# Side-chain changes in a nanobody against a Knr4/Smi1-like protein

A loop leucine, followed directly by a phenylalanine, offers a hydrophobic foothold on the target, a Knr4/Smi1-like domain-containing protein from Bacillales. All structures and outcomes described here are predictions from a structural model, unverified by experiment.

Target sequence: MKLKQLFQNKKVLFTGGVELSEVEKAEKELSVSFPEDYKELLIEYGAISVGSHEISALGVEGDLNVVELTKEEREFAPNNELQEYIVIQNLGIEGLLIVLDSEGNVYEYVNGKFKKIYKDFYSYLKMEICV

Starting nanobody: QVQLQESGGGLVQAGGSLRLSCAASGNTDSIYAMGWYRQAPGKEREFVAAIFWSGKTAYADSVKGRFTISRDNAKNTVYLQMNSLKPEDTAVYYCASDSSGYWGQGTQVTVSS

Modelled complex:
Amino acid sequence: MKLKQLFQNKKVLFTGGVELSEVEKAEKELSVSFPEDYKELLIEYGAISVGSHEISALGVEGDLNVVELTKEEREFAPNNELQEYIVIQNLGIEGLLIVLDSEGNVYEYVNGKFKKIYKDFYSYLKMEICV
Amino acid sequence: QVQLQESGGGLVQAGGSLRLSCAASGNTDSIYAMGWYRQAPGKEREFVAAIFWSGKTAYADSVKGRFTISRDNAKNTVYLQMNSLKPEDTAVYYCASDSSGYWGQGTQVTVSS
Repeated sequence: MKLKQLFQNKKVLFTGGVELSEVEKAEKELSVSFPEDYKELLIEYGAISVGSHEISALGVEGDLNVVELTKEEREFAPNNELQEYIVIQNLGIEGLLIVLDSEGNVYEYVNGKFKKIYKDFYSYLKMEICV
Repeated sequence: QVQLQESGGGLVQAGGSLRLSCAASGNTDSIYAMGWYRQAPGKEREFVAAIFWSGKTAYADSVKGRFTISRDNAKNTVYLQMNSLKPEDTAVYYCASDSSGYWGQGTQVTVSS
């Protein structure tokens, strides 16, 4: 519901949502609780495209599957530092990633460094994606 | 406005192949992503495949490994190569973009046993 207002009158392509059980399976597979606003995206919308931005999700195979993306990036990260994060976007700029923690904080991650940019996923979407 | 025109559907036996095309016209500079959806009789429309601005692709689980989406930017056209077709793939296939507000007539794909 909250995301519906954000996407209203926006040029958005959606892949379609998944059932809660698929979200719970992904949480177990990644050993991270997903924030509620990100779960809303996964259940109601799936992966989304807004302008040049793409947000990874569930229910798709390929470049935008969040479980596949997170596992791939965890393999390259030093010191297991991404084990408690989910990777929702690879911006393609020298390894710059957007990651979430279980409390919903949004970070830029690059070269072993985290920079918190938003306190929740909804704010990230509103301020950076759906402008 | 952006207009999308689907083509390439038809009747094919199980195990066969088809290639769908979706040509975009009009204000095509506003298109960032294009994709395919399908609707079988009595079922809701479902996602099949998309190609995004970055060149990334996404597929429904039911078609991965069998379907490939590609884009010709010079022609503003996306293609859906459908291999190893199954009777369950029978549906009307619709093209969509982030900039189109309408579903067209689609193109019928019928896969016989």

Numbering is sequential along each chain rather than following an antibody scheme. Initially, the binder's Ala33 rests on that leucine, the target's Leu13, while CDR2 runs past the target's Glu54 and its loop from Val60 to Leu64. Each trial mutates the best design so far, called the template.

## Trial 1: Ala58 and Asp98

Substituting asparagine for Ala58 and tyrosine for Asp98 is predicted to reduce affinity sharply. In the template, Ala58 sits against the target's Val60, and Asp98 grazes its Lys11, Val12 and Leu13. The variant has no reliable pose, so neither mutation can be singled out, and both are dropped.

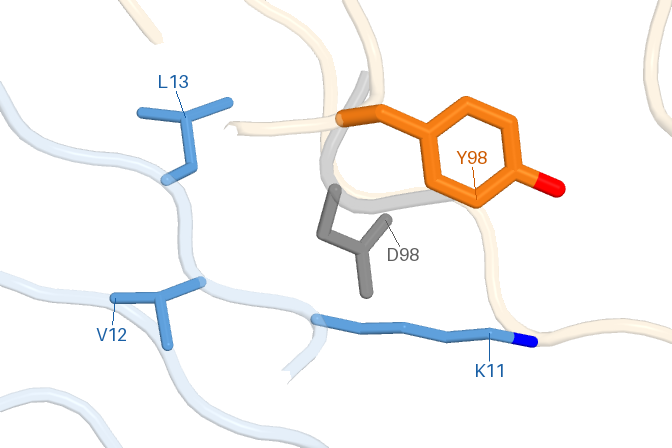
Tyrosine in place of Asp98, overlaid on the earlier pose near the target's Lys11, Val12 and Leu13, with the old side chain gray, the new orange and target residues blue. Here and below, any dashes link polar atoms that lie close in one sampled model; the discussion ignores those that don't recur across predictions.

## Trial 2: Tyr59 and Ser99

Phenylalanine in place of Tyr59, with proline in place of Ser99, leaves the nanobody a stronger predicted binder. Position 59 keeps its backbone hydrogen bond to the target's Glu61. Whereas Ser99 only brushes the target's Lys11, proline lies against Leu13 and Phe14, and the binder's Phe52 and Asp98 gain contact with Leu13 and Lys11, respectively. A rigid, nonpolar ring plausibly suits this patch, although the mutations are not tested separately. Both enter the template.

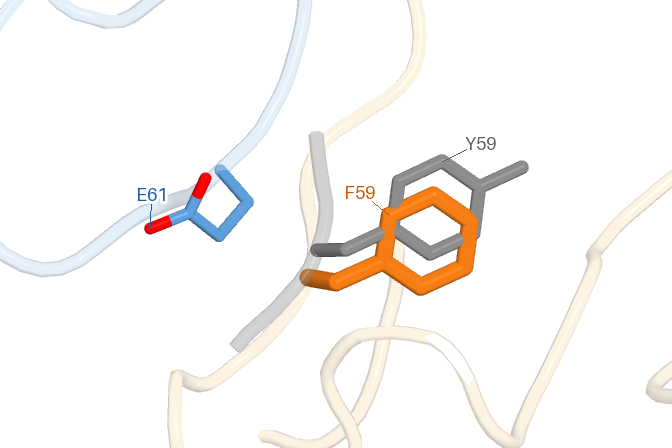
Phenylalanine in place of Tyr59, beside the target's Glu61.

## Trial 3: Asp29 and Phe59

Serine in place of Asp29 and tryptophan in place of Phe59 are together expected to raise affinity. Position 29 makes no lasting target contact in either form. Tryptophan preserves the backbone bond and also lies against the target's Glu61 and Gly62. Its broader ring may explain the gain, though serine could contribute. Both are kept.

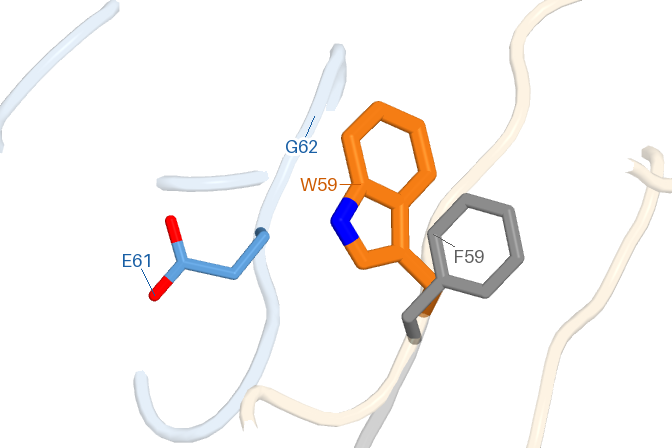
Tryptophan in place of Phe59, with the target's Glu61 and Gly62.

## Trial 4: Met34

The binder bearing leucine in place of Met34 is predicted to engage the target about as tightly as the template does. Both hydrophobic residues only skim the target's Leu13, so the interface changes little. Methionine stays.

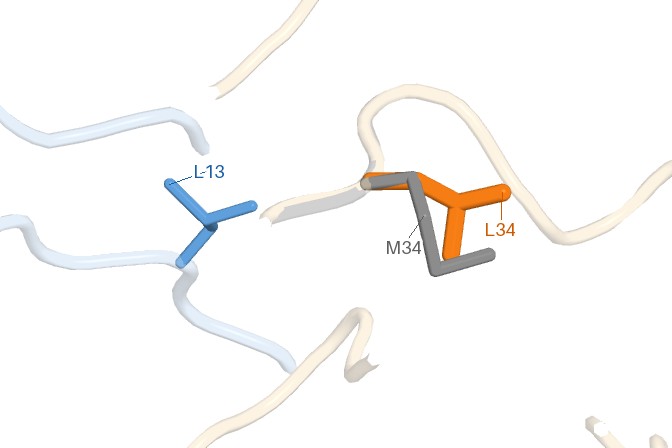
Leucine in place of Met34, near the target's Leu13.

## Trial 5: Ala96

Valine in place of Ala96 greatly weakens predicted binding. Alanine lightly touches the target's Leu13, while valine makes no persistent contact. So small a loss hardly explains the result; extra bulk may disturb the base of CDR3. Alanine is retained.

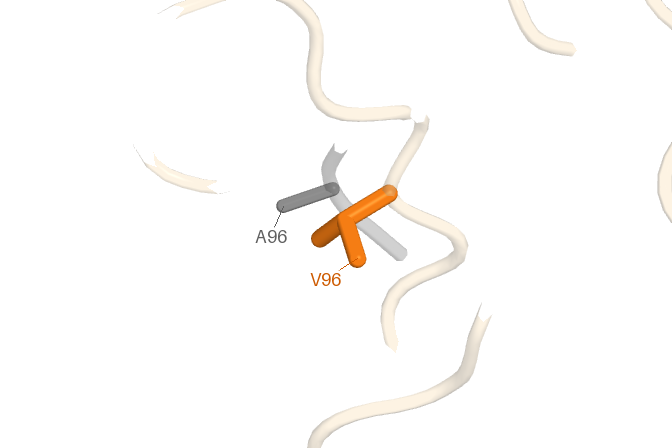
Valine in place of Ala96, with no target residue close enough to draw.

## Trial 6: Ala58

Substituting lysine for Ala58 reduces computed affinity severely. Alanine fits against the target's Val60, but with lysine no dependable pose emerges. Despite the target's nearby Glu61 and Asp63, this position seems to need a small nonpolar group, which would also fit the asparagine result in trial 1. The template is unchanged.

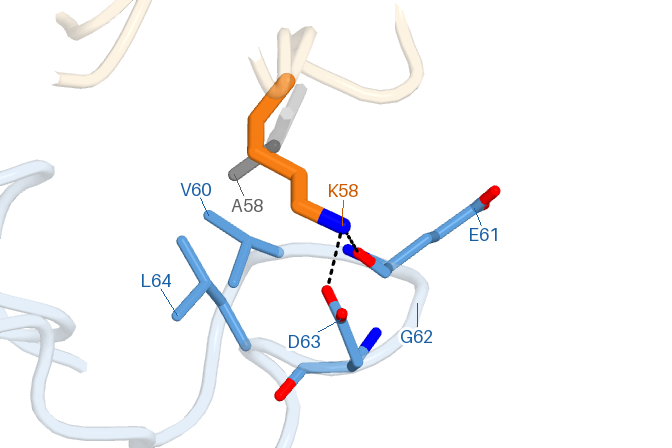
Lysine in place of Ala58, beside the target's loop from Val60 to Leu64.

## Trial 7: Phe52

Leucine in place of Phe52 leaves the nanobody about as good a binder in the model. It still meets the target's Ser49, Glu54 and Leu64 but no longer reaches Leu13. The binder's Ser54 loses its hydrogen bonds to Glu54, while its Lys56 and Ala58 settle against Glu54 and Leu64, respectively. These changes apparently balance, and phenylalanine stays.

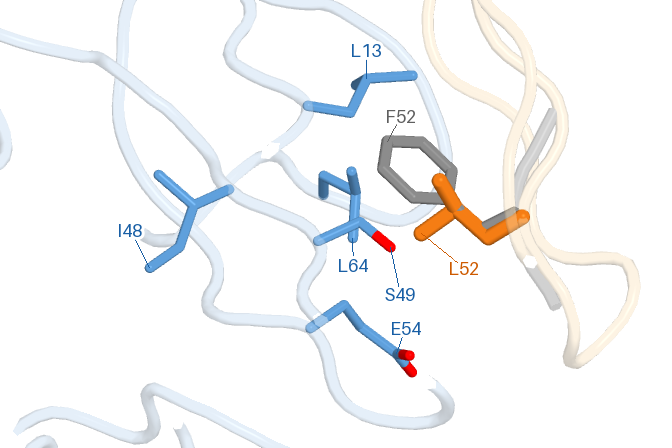
Leucine in place of Phe52, among the target's Leu13, Ile48, Ser49, Glu54 and Leu64.

## Trial 8: Gly35 and Thr57

Asparagine in place of Gly35, with serine in place of Thr57, is expected to lower affinity markedly. Serine preserves threonine's hydrogen bonds to the target's Asp63. Where glycine scarcely meets the target's Leu13, asparagine presses on it and bonds to the backbone of Phe14. However, the binder's Phe52 loses Leu13, and its Ser54 loses a backbone bond to Glu54. The added bulk may displace CDR2, though neither mutation is isolated. Both are discarded.

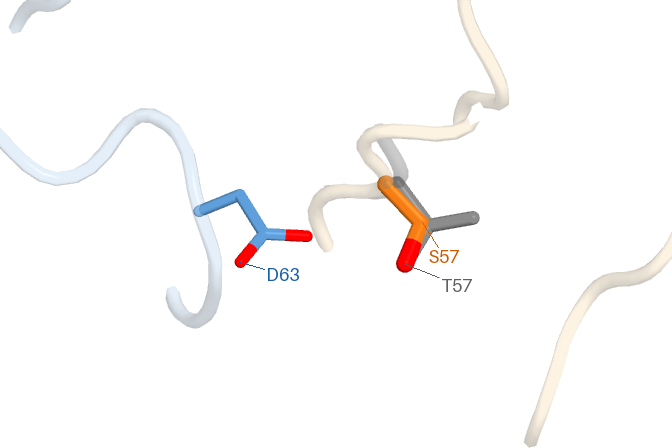
Serine in place of Thr57, beside the target's Asp63.

## Trial 9: Gly35

The binder bearing serine in place of Gly35 is predicted to engage the target far less tightly than the template does. Both residues merely graze the target's Leu13, so the contacts offer no explanation. Together with trial 8, this suggests little tolerance for a side chain here. Glycine remains.

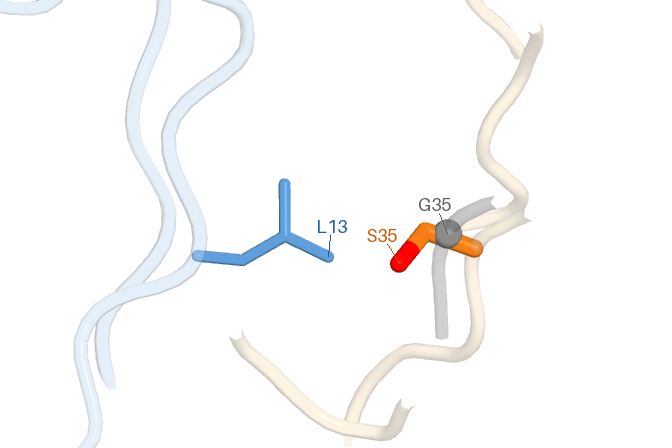
Serine in place of Gly35, near the target's Leu13.

## Trial 10: Lys56

Arginine in place of Lys56 has little effect on predicted binding. Either residue forms a salt bridge with the target's Glu54, lies against Asp63 and bonds to the backbone of Asn90. Arginine adds packing on Asn90, but a long, positively charged side chain seems sufficient. Lysine is kept.

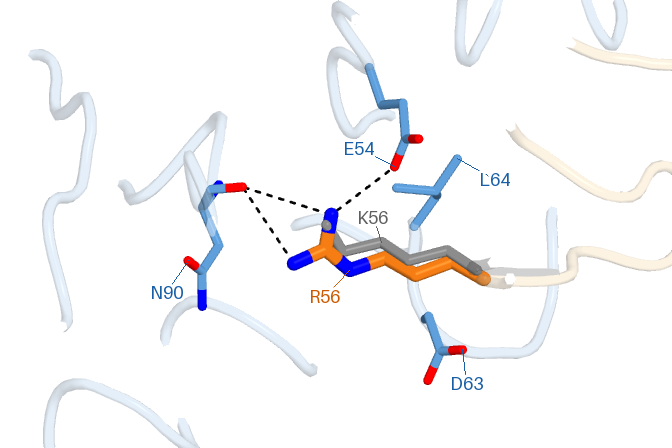
Arginine in place of Lys56, with the target's Glu54, Asp63, Leu64 and Asn90.

## Trial 11: Tyr102

Substituting glutamine for Tyr102 enhances modelled affinity. Neither residue holds a steady contact with the target, so the interface does not account for the gain, which may arise indirectly through CDR3. Glutamine joins the template.

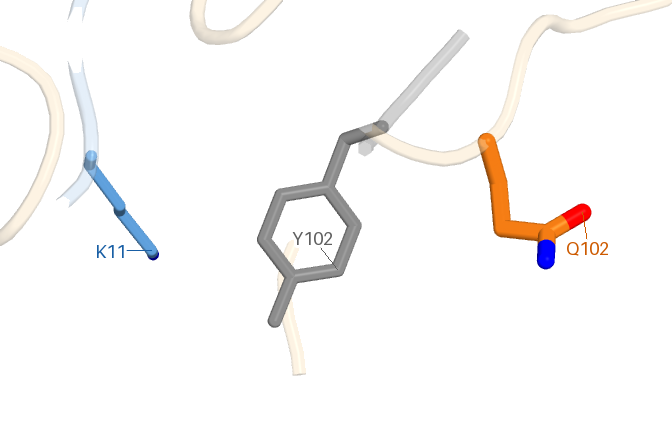
Glutamine in place of Tyr102, with the target's Lys11.

## Trial 12: Ser100

Arginine in place of Ser100 makes the nanobody a stronger predicted binder. Serine contacts only the target's Phe14. Arginine lies along Phe7, Val12 and Phe14 and hydrogen-bonds to the backbone of Phe7 and Lys10, while the binder's Asp98 gains packing and a hydrogen bond at Val12. The long side chain appears to serve twice, covering hydrophobic surface and delivering donors to backbone carbonyls. It is carried forward.

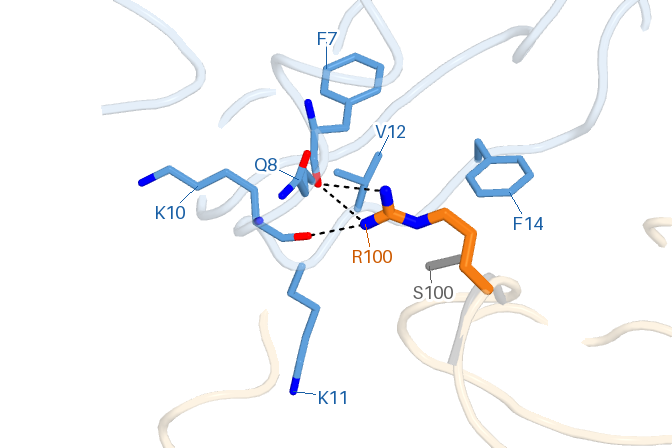
Arginine in place of Ser100, among the target's Phe7, Gln8, Lys10, Lys11, Val12 and Phe14.

## Trial 13: Phe52 and Ala96

Leucine in place of Phe52 and tryptophan in place of Ala96 are expected to lower affinity considerably. Tryptophan presses on the target's Leu13, which alanine only brushes, but position 52 loses Leu13 and Ser49. The shifts of trial 7 recur, and the binder's Ala58 also leaves Val60. Since leucine alone is neutral on an earlier template, tryptophan is the likelier cause, consistent with valine's effect there. Neither is adopted.

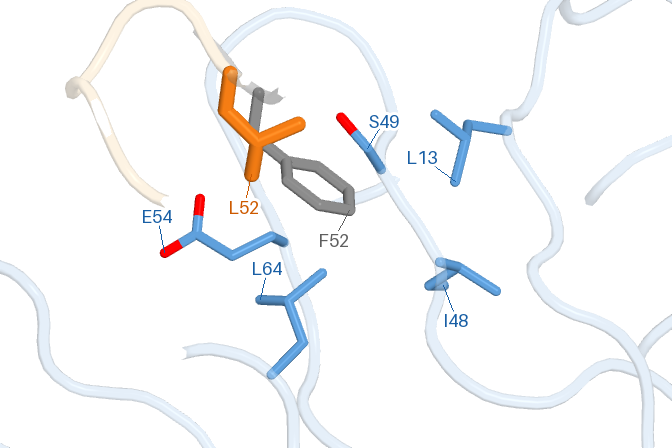
Leucine in place of Phe52, shown with the target's Leu13, Ile48, Ser49, Glu54 and Leu64.

## Trial 14: Phe52 and Asp98

The binder bearing arginine in place of Phe52 and threonine in place of Asp98 is predicted to engage the target much less tightly than the template does. No credible pose is found. Arginine brings charge between the target's Leu13 and Leu64, and threonine replaces a residue bonded to its Val12 backbone. Either could be responsible, and both are dropped.

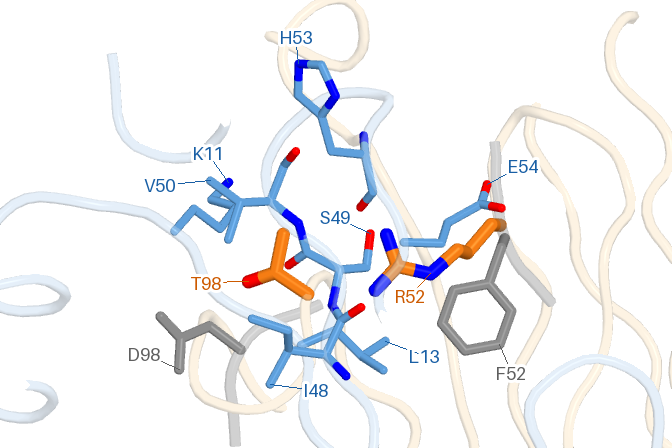
Arginine in place of Phe52 and threonine in place of Asp98, overlaid on the earlier pose near the target's Lys11, Leu13, Ser49 and Glu54.

## Trial 15: Ala50

Leucine in place of Ala50 substantially weakens computed binding. It packs against the target's Leu13, which alanine hardly reaches. Despite some new contacts elsewhere, the binder's Phe52 loses Leu13, Trp53 loses the target's Ser52, and Ser54 loses its backbone bond to Glu54. Leucine probably wedges CDR2 out of position. Alanine stays.

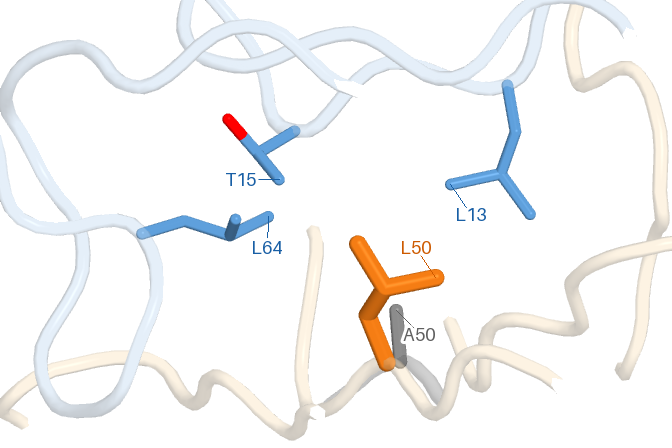
Leucine in place of Ala50, with the target's Leu13, Thr15 and Leu64.

## What the target favors

The best design comes from trial 12 and carries Ser29, Trp59, Pro99, Gln102 and Arg100. Its interface is confidently modelled, and it is predicted to bind far better than the starting nanobody.

Final sequence: QVQLQESGGGLVQAGGSLRLSCAASGNTSSIYAMGWYRQAPGKEREFVAAIFWSGKTAWADSVKGRFTISRDNAKNTVYLQMNSLKPEDTAVYYCASDPRGQWGQGTQVTVSS

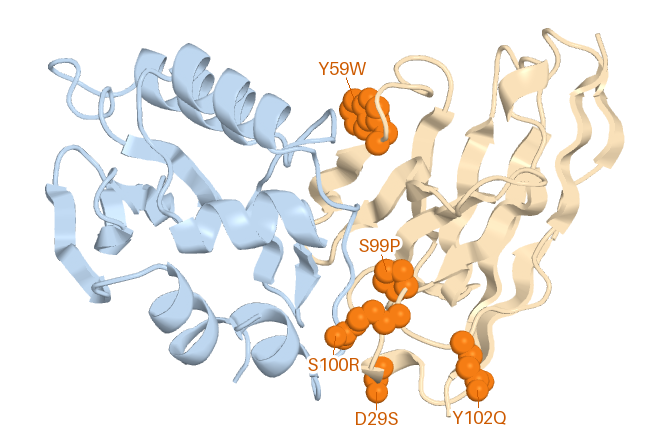
The final complex, with the target pale blue, the binder pale orange and side chains that differ from the start as orange spheres.

The predictions favor a close fit around the target's Leu13, with the binder's Ala33 against it and Gly35, Ala50 and Ala96 kept small. In CDR3, they favor Pro99 on the target's Phe14, Arg100 reaching toward Phe7 and Lys10, and Asp98 bonded to Val12.

In CDR2, they favor phenylalanine or leucine at 52, lysine or arginine at 56 to pair with the target's Glu54, alanine at 58 against Val60, and tryptophan at 59 over Glu61 and Gly62. Backbone bonds from positions 57 and 59 hold this loop of the target, while the framework's Tyr37, Phe47 and Lys64 meet its Phe14, Thr15 and Glu61, respectively.

The changes to avoid are added bulk at binder positions 35, 50 and 96 and a larger polar residue at 58. Extra contact with Leu13 is no predicted advantage when it comes at the expense of the surrounding interface.